Target, the non-heme iron oxygenase ferredoxin subunit from Alphaproteobacteria: MPWIKTIPTSELGEEGLASAQAGNVWVALYRVDEEYYATSVVCTHGQASLADGYLEGHNIECPLHQGTFDVRTGKPTGAPCTVPVRTFRVRVEDDVILVEVGQGEV

Starting nanobody (VHH): QVQLQESGGGLVQPGGSLRLSCAASGSTISTKAVGWYRQAPGKQREPVAISFSDGSTNYAEPVKGRFTISRDNAQNKVYLQMNSLKPEDTAVYYCWLRRDISGPLSWGQGTQVTVSS

Backbone model:
Amino acid sequence: MPWIKTIPTSELGEEGLASAQAGNVWVALYRVDEEYYATSVVCTHGQASLADGYLEGHNIECPLHQGTFDVRTGKPTGAPCTVPVRTFRVRVEDDVILVEVGQGEV
Amino acid sequence: QVQLQESGGGLVQPGGSLRLSCAASGSTISTKAVGWYRQAPGKQREPVAISFSDGSTNYAEPVKGRFTISRDNAQNKVYLQMNSLKPEDTAVYYCWLRRDISGPLSWGQGTQVTVSS
């Protein structure tokens, strides 16, 4: 599956959180303890942007109804979220975040 | 069954403006992420803009500062205001939404935008 360049690590800012395009998909990118993660940007409960939420530890809180997901696995960790969010494999090369997507998503 | 109908495309000179509309039926948009993709001749379809249910938006780099996505949840419509148009914006523009989180995106039939001097 192809690896797509997104944004520099510096664009996650102090909060360690940003949205980006990985080819034809929109992702949220996370930095936790110098490790990087990616999920679909769309919250599975209310379709709000997870990149506008609050990242605390490995939990991303959706801005709309405060449900939470583990950014490592996409599993919901707090109500009202019950459906996992898609995760993506992440790699950093030369301070640029790469995300592995499907062939039809390039 | 979701149906999406784009309108508002046409021929415009460089530097001009167009406003695209998308009327949705079969799903309310108020709880959905909605957006626009475009496809130029001989190219792959590419994202343009997304509007999230929380009121936030995001844009592809080539259109930032020139295009604005908006929605009217009461009328179940999505809009794309396109300013400072350039020849490279020439494409068929598609509105989309995802009714079900686990399902495929629903697409409209597209509206042609042609920017030519």

The site centered on the target's loop residues V41 to T44 and G46 to S49. It also included S19, Q21 and W26 on strands, N24 in a loop, and D52 in a helix. Numbering is sequential along each chain and follows no antibody scheme. All structures and binding effects described here were computed, and none was measured.

## Variant 1: T31D, I50L, S53K, S56K

The starting nanobody had no reliable placement on the target, so its residues had no assignable contacts. Combining T31D in CDR1 with I50L, S53K and S56K in CDR2 was predicted to diminish binding. The placement stayed uncertain, leaving no structural explanation.

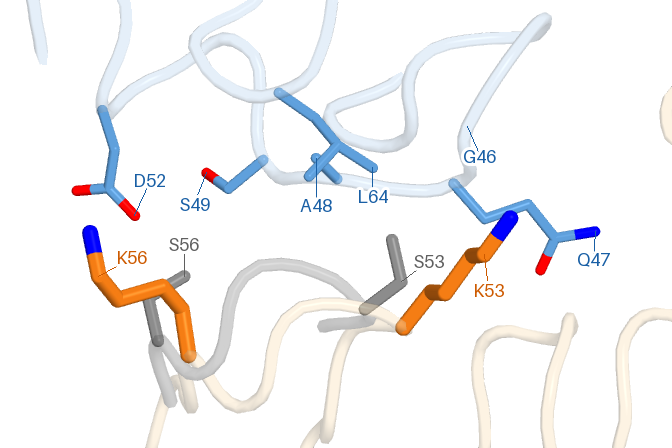
S53K and S56K, with old side chains in gray, new ones in orange, and target G46 to S49, D52 and L64 in blue. Dashes in these pictures mark polar contacts in a single prediction; the text follows the consensus of the predictions, so the two can differ.

## Variant 2: I101P

Proline replaced I101 in CDR3, which had no established partner. The substitution was predicted to be neutral. Stiffening the loop here did not by itself define a binding mode, and the starting design remained the current lead.

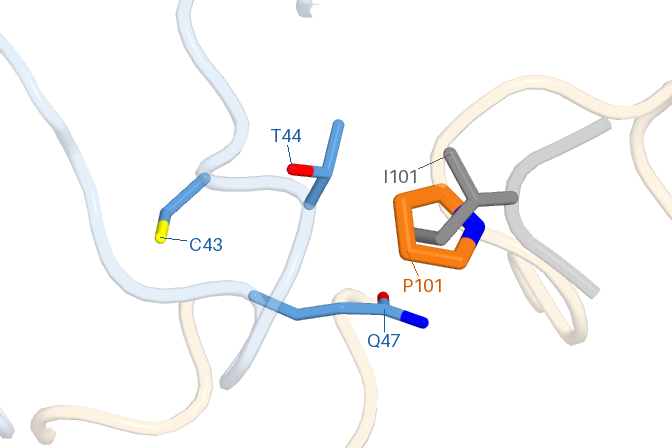
I101P with target C43, T44 and Q47.

## Variant 3: I50W, R98N

I50W enlarged a CDR2 side chain and R98N removed a CDR3 charge, both at positions without known contacts. Predicted affinity was lower. With the complex still poorly defined, neither substitution could be singled out.

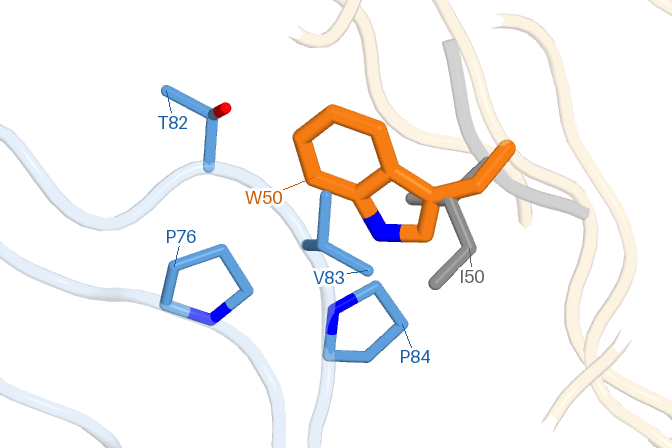
I50W with target P76, T82, V83 and P84, the old binder superposed on the new pose.

## Variant 4: R98L, I101P

Two CDR3 residues without assigned partners changed together, through R98L and I101P. The pair was predicted to boost binding and became the current lead, now with a well-defined pose. L98 lay against target V42 and Q47 and hydrogen-bonded to Q47 through its backbone, while P101 rested on target T44 and Q47. Since proline alone had been neutral, leucine probably made the difference, perhaps with proline's help: its nonpolar side chain suits a valine neighbor better than a charged arginine does.

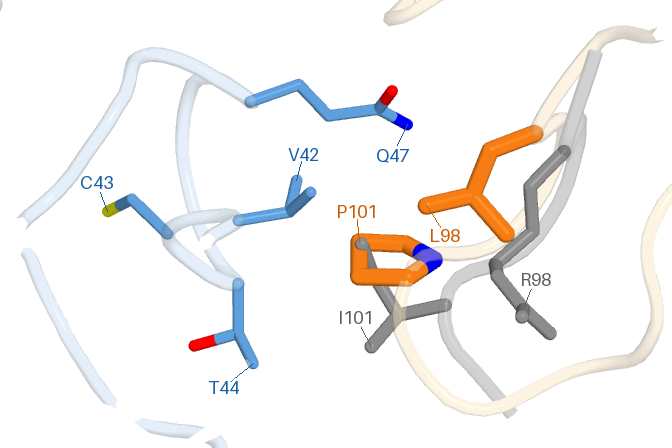
R98L and I101P with target V42, C43, T44 and Q47.

## Variant 5: L98S

L98S shortened the CDR3 side chain that covered target V42 and Q47. This was computed to be unfavorable, and the pose became uncertain. Serine can offer the same backbone hydrogen bond, so the likely loss was leucine's hydrophobic packing.

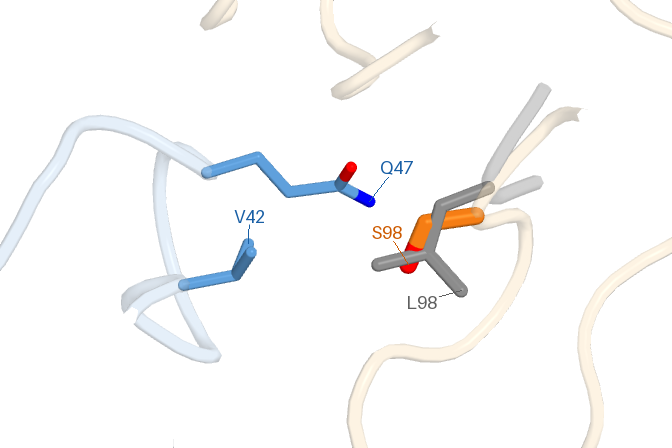
L98S with target V42 and Q47.

## Variant 6: K32H

In CDR1, K32 leaned against target Q47. Exchanging it for histidine was predicted to destabilize the complex. No dependable pose emerged, so the contacts did not reveal why histidine fared poorly in this background.

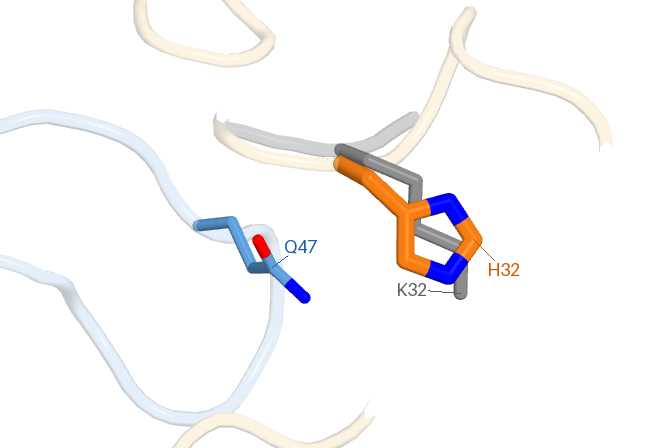
K32H with target Q47.

## Variant 7: K32R, S53P, P101R, G103Y

These substitutions spanned all three CDRs. Binder K32, S53 and P101 all touched target Q47, with S53 also bonding to the backbone of target G46 and Q47, whereas G103 had no lasting contact. Predicted affinity was far lower, and the binding mode was no longer defined. Proline lacks both serine's hydroxyl and its backbone NH, making S53P a plausible but unisolated cause.

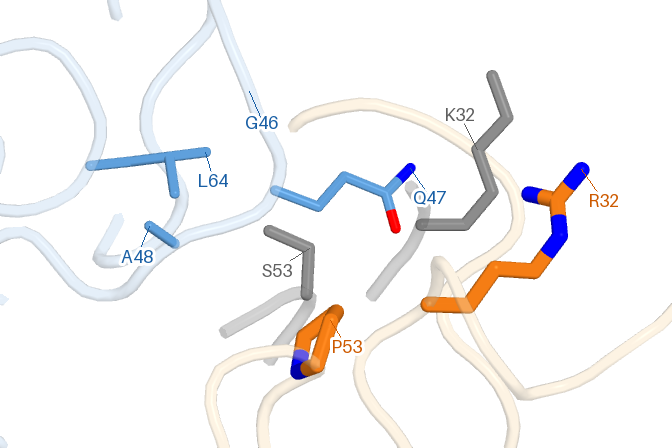
S53P and K32R with target G46, Q47, A48 and L64.

## Variant 8: K32N, I50G, D54E, P101R

Here the outgoing residues were K32 on target Q47, I50 on target W26, D54 on target A48, and P101 on target T44 and Q47. The set was predicted to be strongly deleterious, and the nanobody could not be placed reliably. Stripping the side chain from position 50 may have uncovered the target's tryptophan, though the other changes could also have contributed.

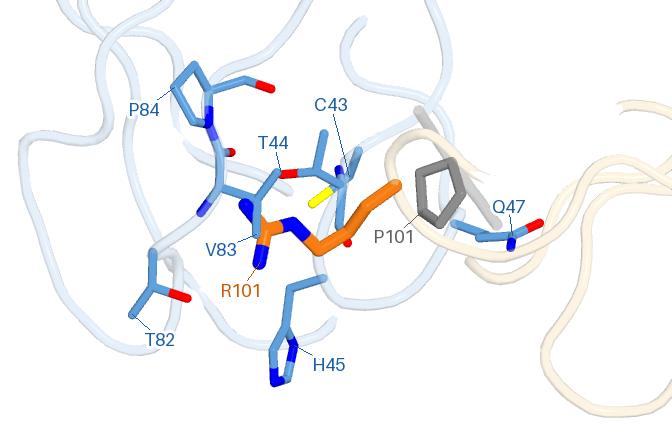
P101R with target C43, T44, H45, Q47 and V83, the variant superposed on the earlier pose.

## Variant 9: S56I

S56 in CDR2 hydrogen-bonded to target D52. Isoleucine in its place was predicted to diminish binding and left the pose unresolved. It probably cost that bond while putting a hydrocarbon next to a carboxylate.

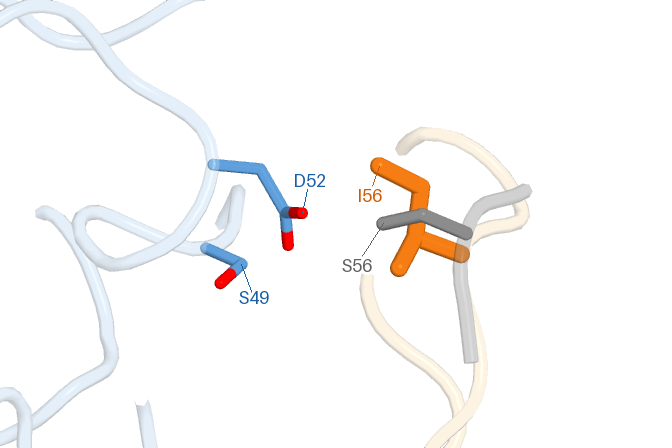
S56I with target S49 and D52.

## Variant 10: A33V

A33 in CDR1 sat against target V42 and Q47, its backbone bonded to the latter. Valine there was computed to be unfavorable. No clear pose remained, which suggested too little room for a branched side chain.

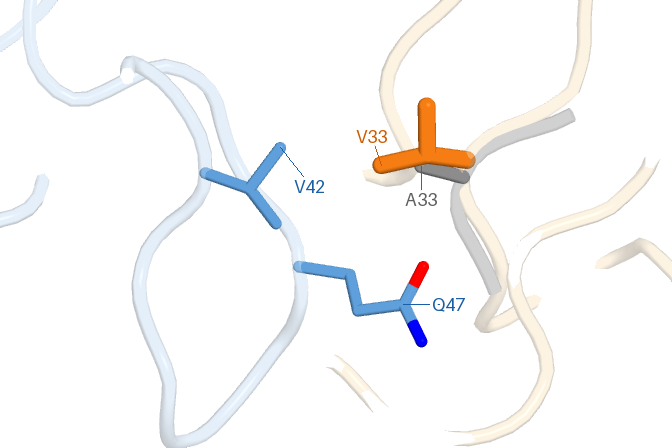
A33V with target V42 and Q47.

## Variant 11: A33L, F52Q, S56H, N58Y

A33L enlarged the same alanine, alongside F52Q, S56H and N58Y in CDR2. F52 had covered target V41, A48 and S49, S56 had bonded to target D52, and N58 had bonded to target S19 while touching W26. The combination was predicted to destabilize the complex severely, and its geometry became uncertain. Crowding at position 33 and lost aromatic packing at 52 were both reasonable suspects.

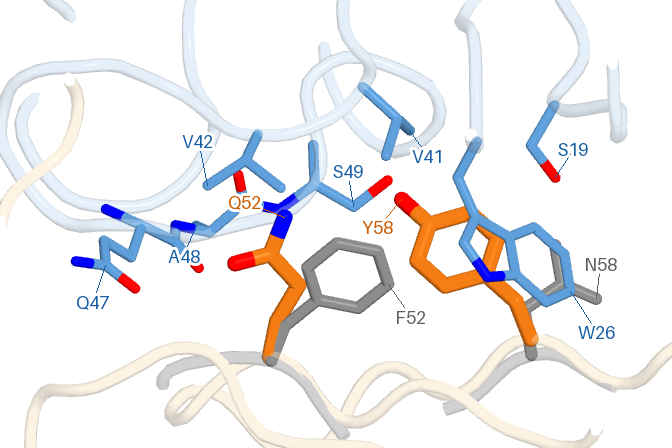
F52Q and N58Y with target S19, W26, V41, A48 and S49, the variant superposed on the earlier pose.

## Variant 12: K32R, S53V, N58D, P101Y

This variant replaced K32, S53 and P101, all neighbors of target Q47, along with N58, the partner of target S19 and W26. Predicted affinity was essentially unchanged, and the current lead was kept.

R32 only grazed target Q47, while V53 retained the backbone pairing with it and reached target L64. D58 preserved the asparagine's contacts, and Y101 bonded to the backbone of target T44 and touched V83. Elsewhere, binder D54 gained a bond to the backbone of target S49, while binder Y37 lost its hold on target N24. Gains and losses apparently balanced.

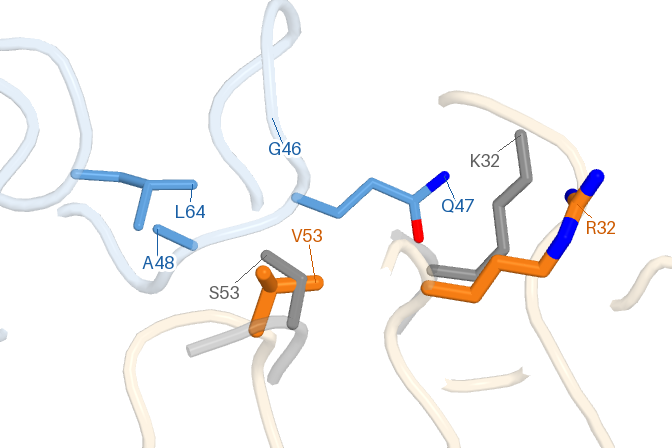
S53V and K32R with target G46, Q47, A48 and L64.

## Variant 13: S53H, S56T

Two CDR2 serines grew larger: S53, bonded to the target backbone at G46 and Q47, and S56, bonded to target D52. The result was computed to be highly unfavorable, with no settled pose. Valine had been accommodated at 53, so losing the hydroxyl there seemed an insufficient explanation. Histidine's bulk or threonine's added methyl may have interfered.

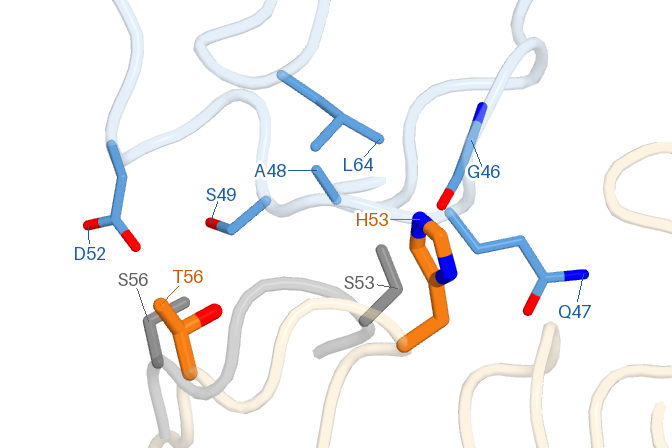
S53H and S56T with target G46 to S49, D52 and L64.

## Variant 14: F52S

F52S removed the CDR2 ring that lay across target V41, A48 and S49. This single substitution was predicted to diminish binding sharply, and the nanobody lost its defined placement. The ring's broad nonpolar surface probably anchored CDR2, a role serine is too small and polar to fill.

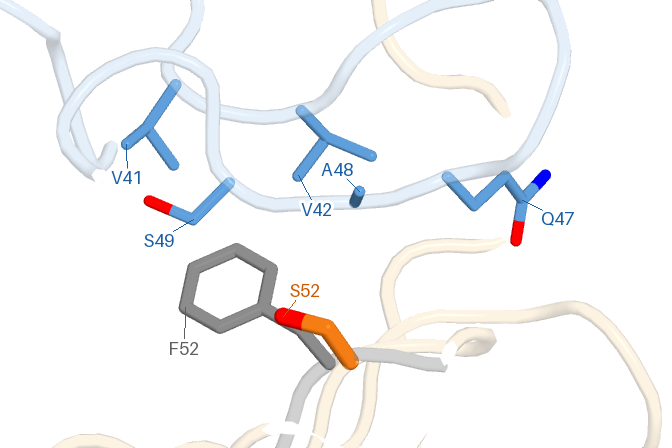
F52S with target V41, V42, Q47, A48 and S49.

## Variant 15: I50F, F52Q, D54F, L98V

The replaced residues were I50 on target W26, F52 on target V41, A48 and S49, D54 on target A48, and L98 on target V42 and Q47. Predicted affinity was much lower, and no trustworthy pose was found. The result fitted a need for the ring at 52, although four simultaneous changes prevented a firm assignment.

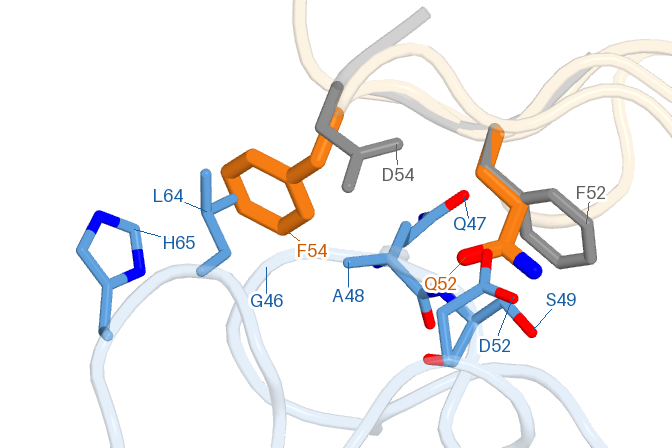
F52Q and D54F with target G46 to S49, D52, L64 and H65, the variant superposed on the earlier pose.

## Variant 16: D100N

D100 in CDR3 made only glancing contact with target Q47. Converting it to the uncharged asparagine was predicted to be deleterious. N100 brushed the same residue just as lightly, so the contacts did not explain the difference.

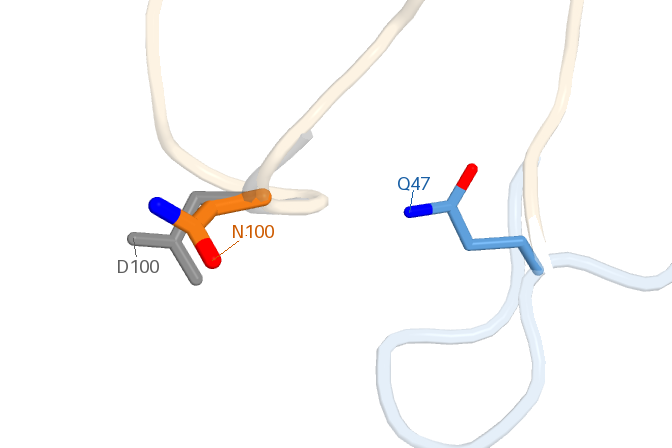
D100N with target Q47.

## Variant 17: K32H, V34M, D54S, T57A

K32H and V34M in CDR1 were combined with D54S and T57A in CDR2. K32 had touched target Q47 and D54 target A48, while V34 and T57 had no persistent partners. The set was predicted to boost binding greatly, and all four substitutions passed into the current lead.

H32 now hydrogen-bonded to target Q47, S54 only skimmed target A48, and M34 and A57 made no stable target contact. Binder A33 lost its packing against target V42. The new bond may have helped, but K32H alone had been unfavorable, so the gain evidently required at least one companion, perhaps through a change in how the loops sat.

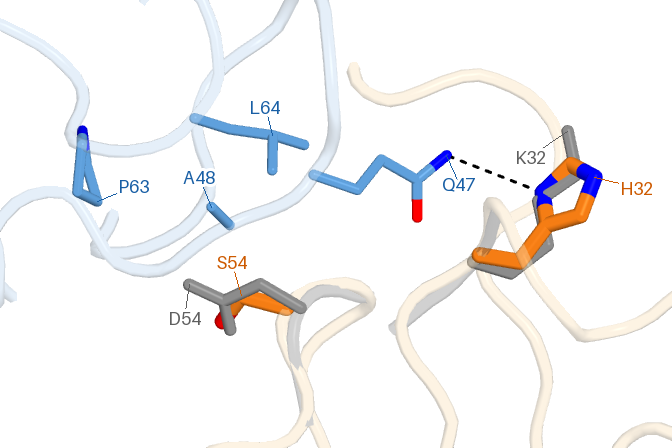
D54S and K32H with target Q47, A48, P63 and L64.

## Variant 18: N58W, Y59R, L98F, P101I

In CDR2, N58 engaged target S19 and W26, and Y59 lightly touched target Q21 and W26. In CDR3, L98 and P101 together covered target V42, T44 and Q47. Replacing all four was computed to be very unfavorable and left the binding mode undefined. Large rings at 58 and 98 might have overfilled their sites, but neither was tested alone.

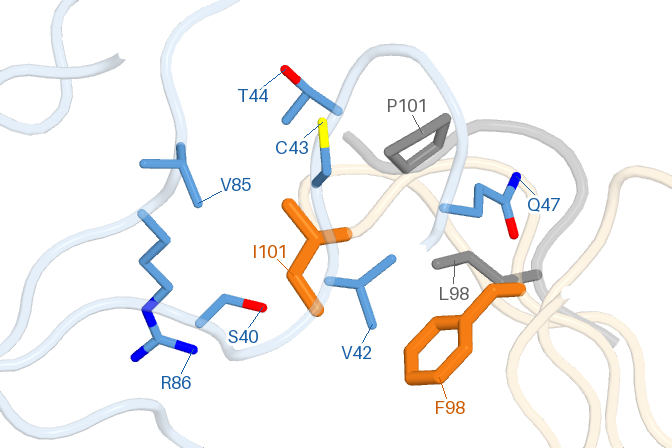
P101I and L98F with target V42, C43, T44 and Q47, the variant superposed on the earlier pose.

## Variant 19: I50M

I50 in CDR2 rested against target W26. Methionine there was predicted to stabilize the complex and was carried forward. M50 kept the tryptophan contact, while binder N58 lost its hydrogen bond to target S19. A flexible, sulfur-bearing chain may fit the indole better than a branched one, though the contacts alone did not account for the gain.

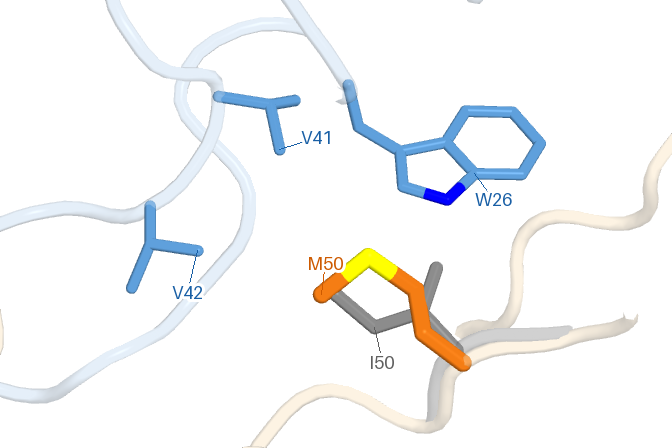
I50M with target W26, V41 and V42.

## The resulting design

The best design was variant 19, carrying K32H, V34M, I50M, D54S, T57A, R98L and I101P. It had a confidently modelled interface and far higher predicted affinity than the start.

Final sequence: QVQLQESGGGLVQPGGSLRLSCAASGSTISTHAMGWYRQAPGKQREPVAMSFSSGSANYAEPVKGRFTISRDNAQNKVYLQMNSLKPEDTAVYYCWLLRDPSGPLSWGQGTQVTVSS

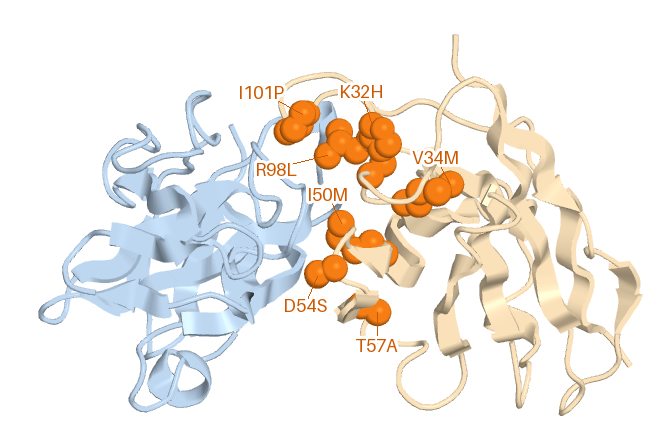
The whole final complex, with the target in pale blue, the binder in pale orange, and side chains that differ from the start as orange spheres.

## What this target wants

The predictions favor a binder that surrounds target Q47 with hydrogen bonds, here from the H32 side chain and the backbones of A33, S53, L98 and R99. Around that polar center they favor nonpolar packing, most clearly an aromatic ring at binder position 52 over target V41, V42, A48 and S49, and leucine at 98 against target V42. They also prefer methionine at 50 against target W26, a small alanine at 33, serine at 56 for target D52, and aspartate at 100. Framework residues Y37, R45 and P47 extended the interface around target N24 but were never varied.

The changes to avoid are small polar residues at binder positions 52 and 98, added bulk at 33, and a hydrophobic side chain at 56. Positions 53, 58 and 101 accepted alternatives in one combination, whereas histidine at 32 was favored only in the company of M34, S54 and A57, so those four are best kept together.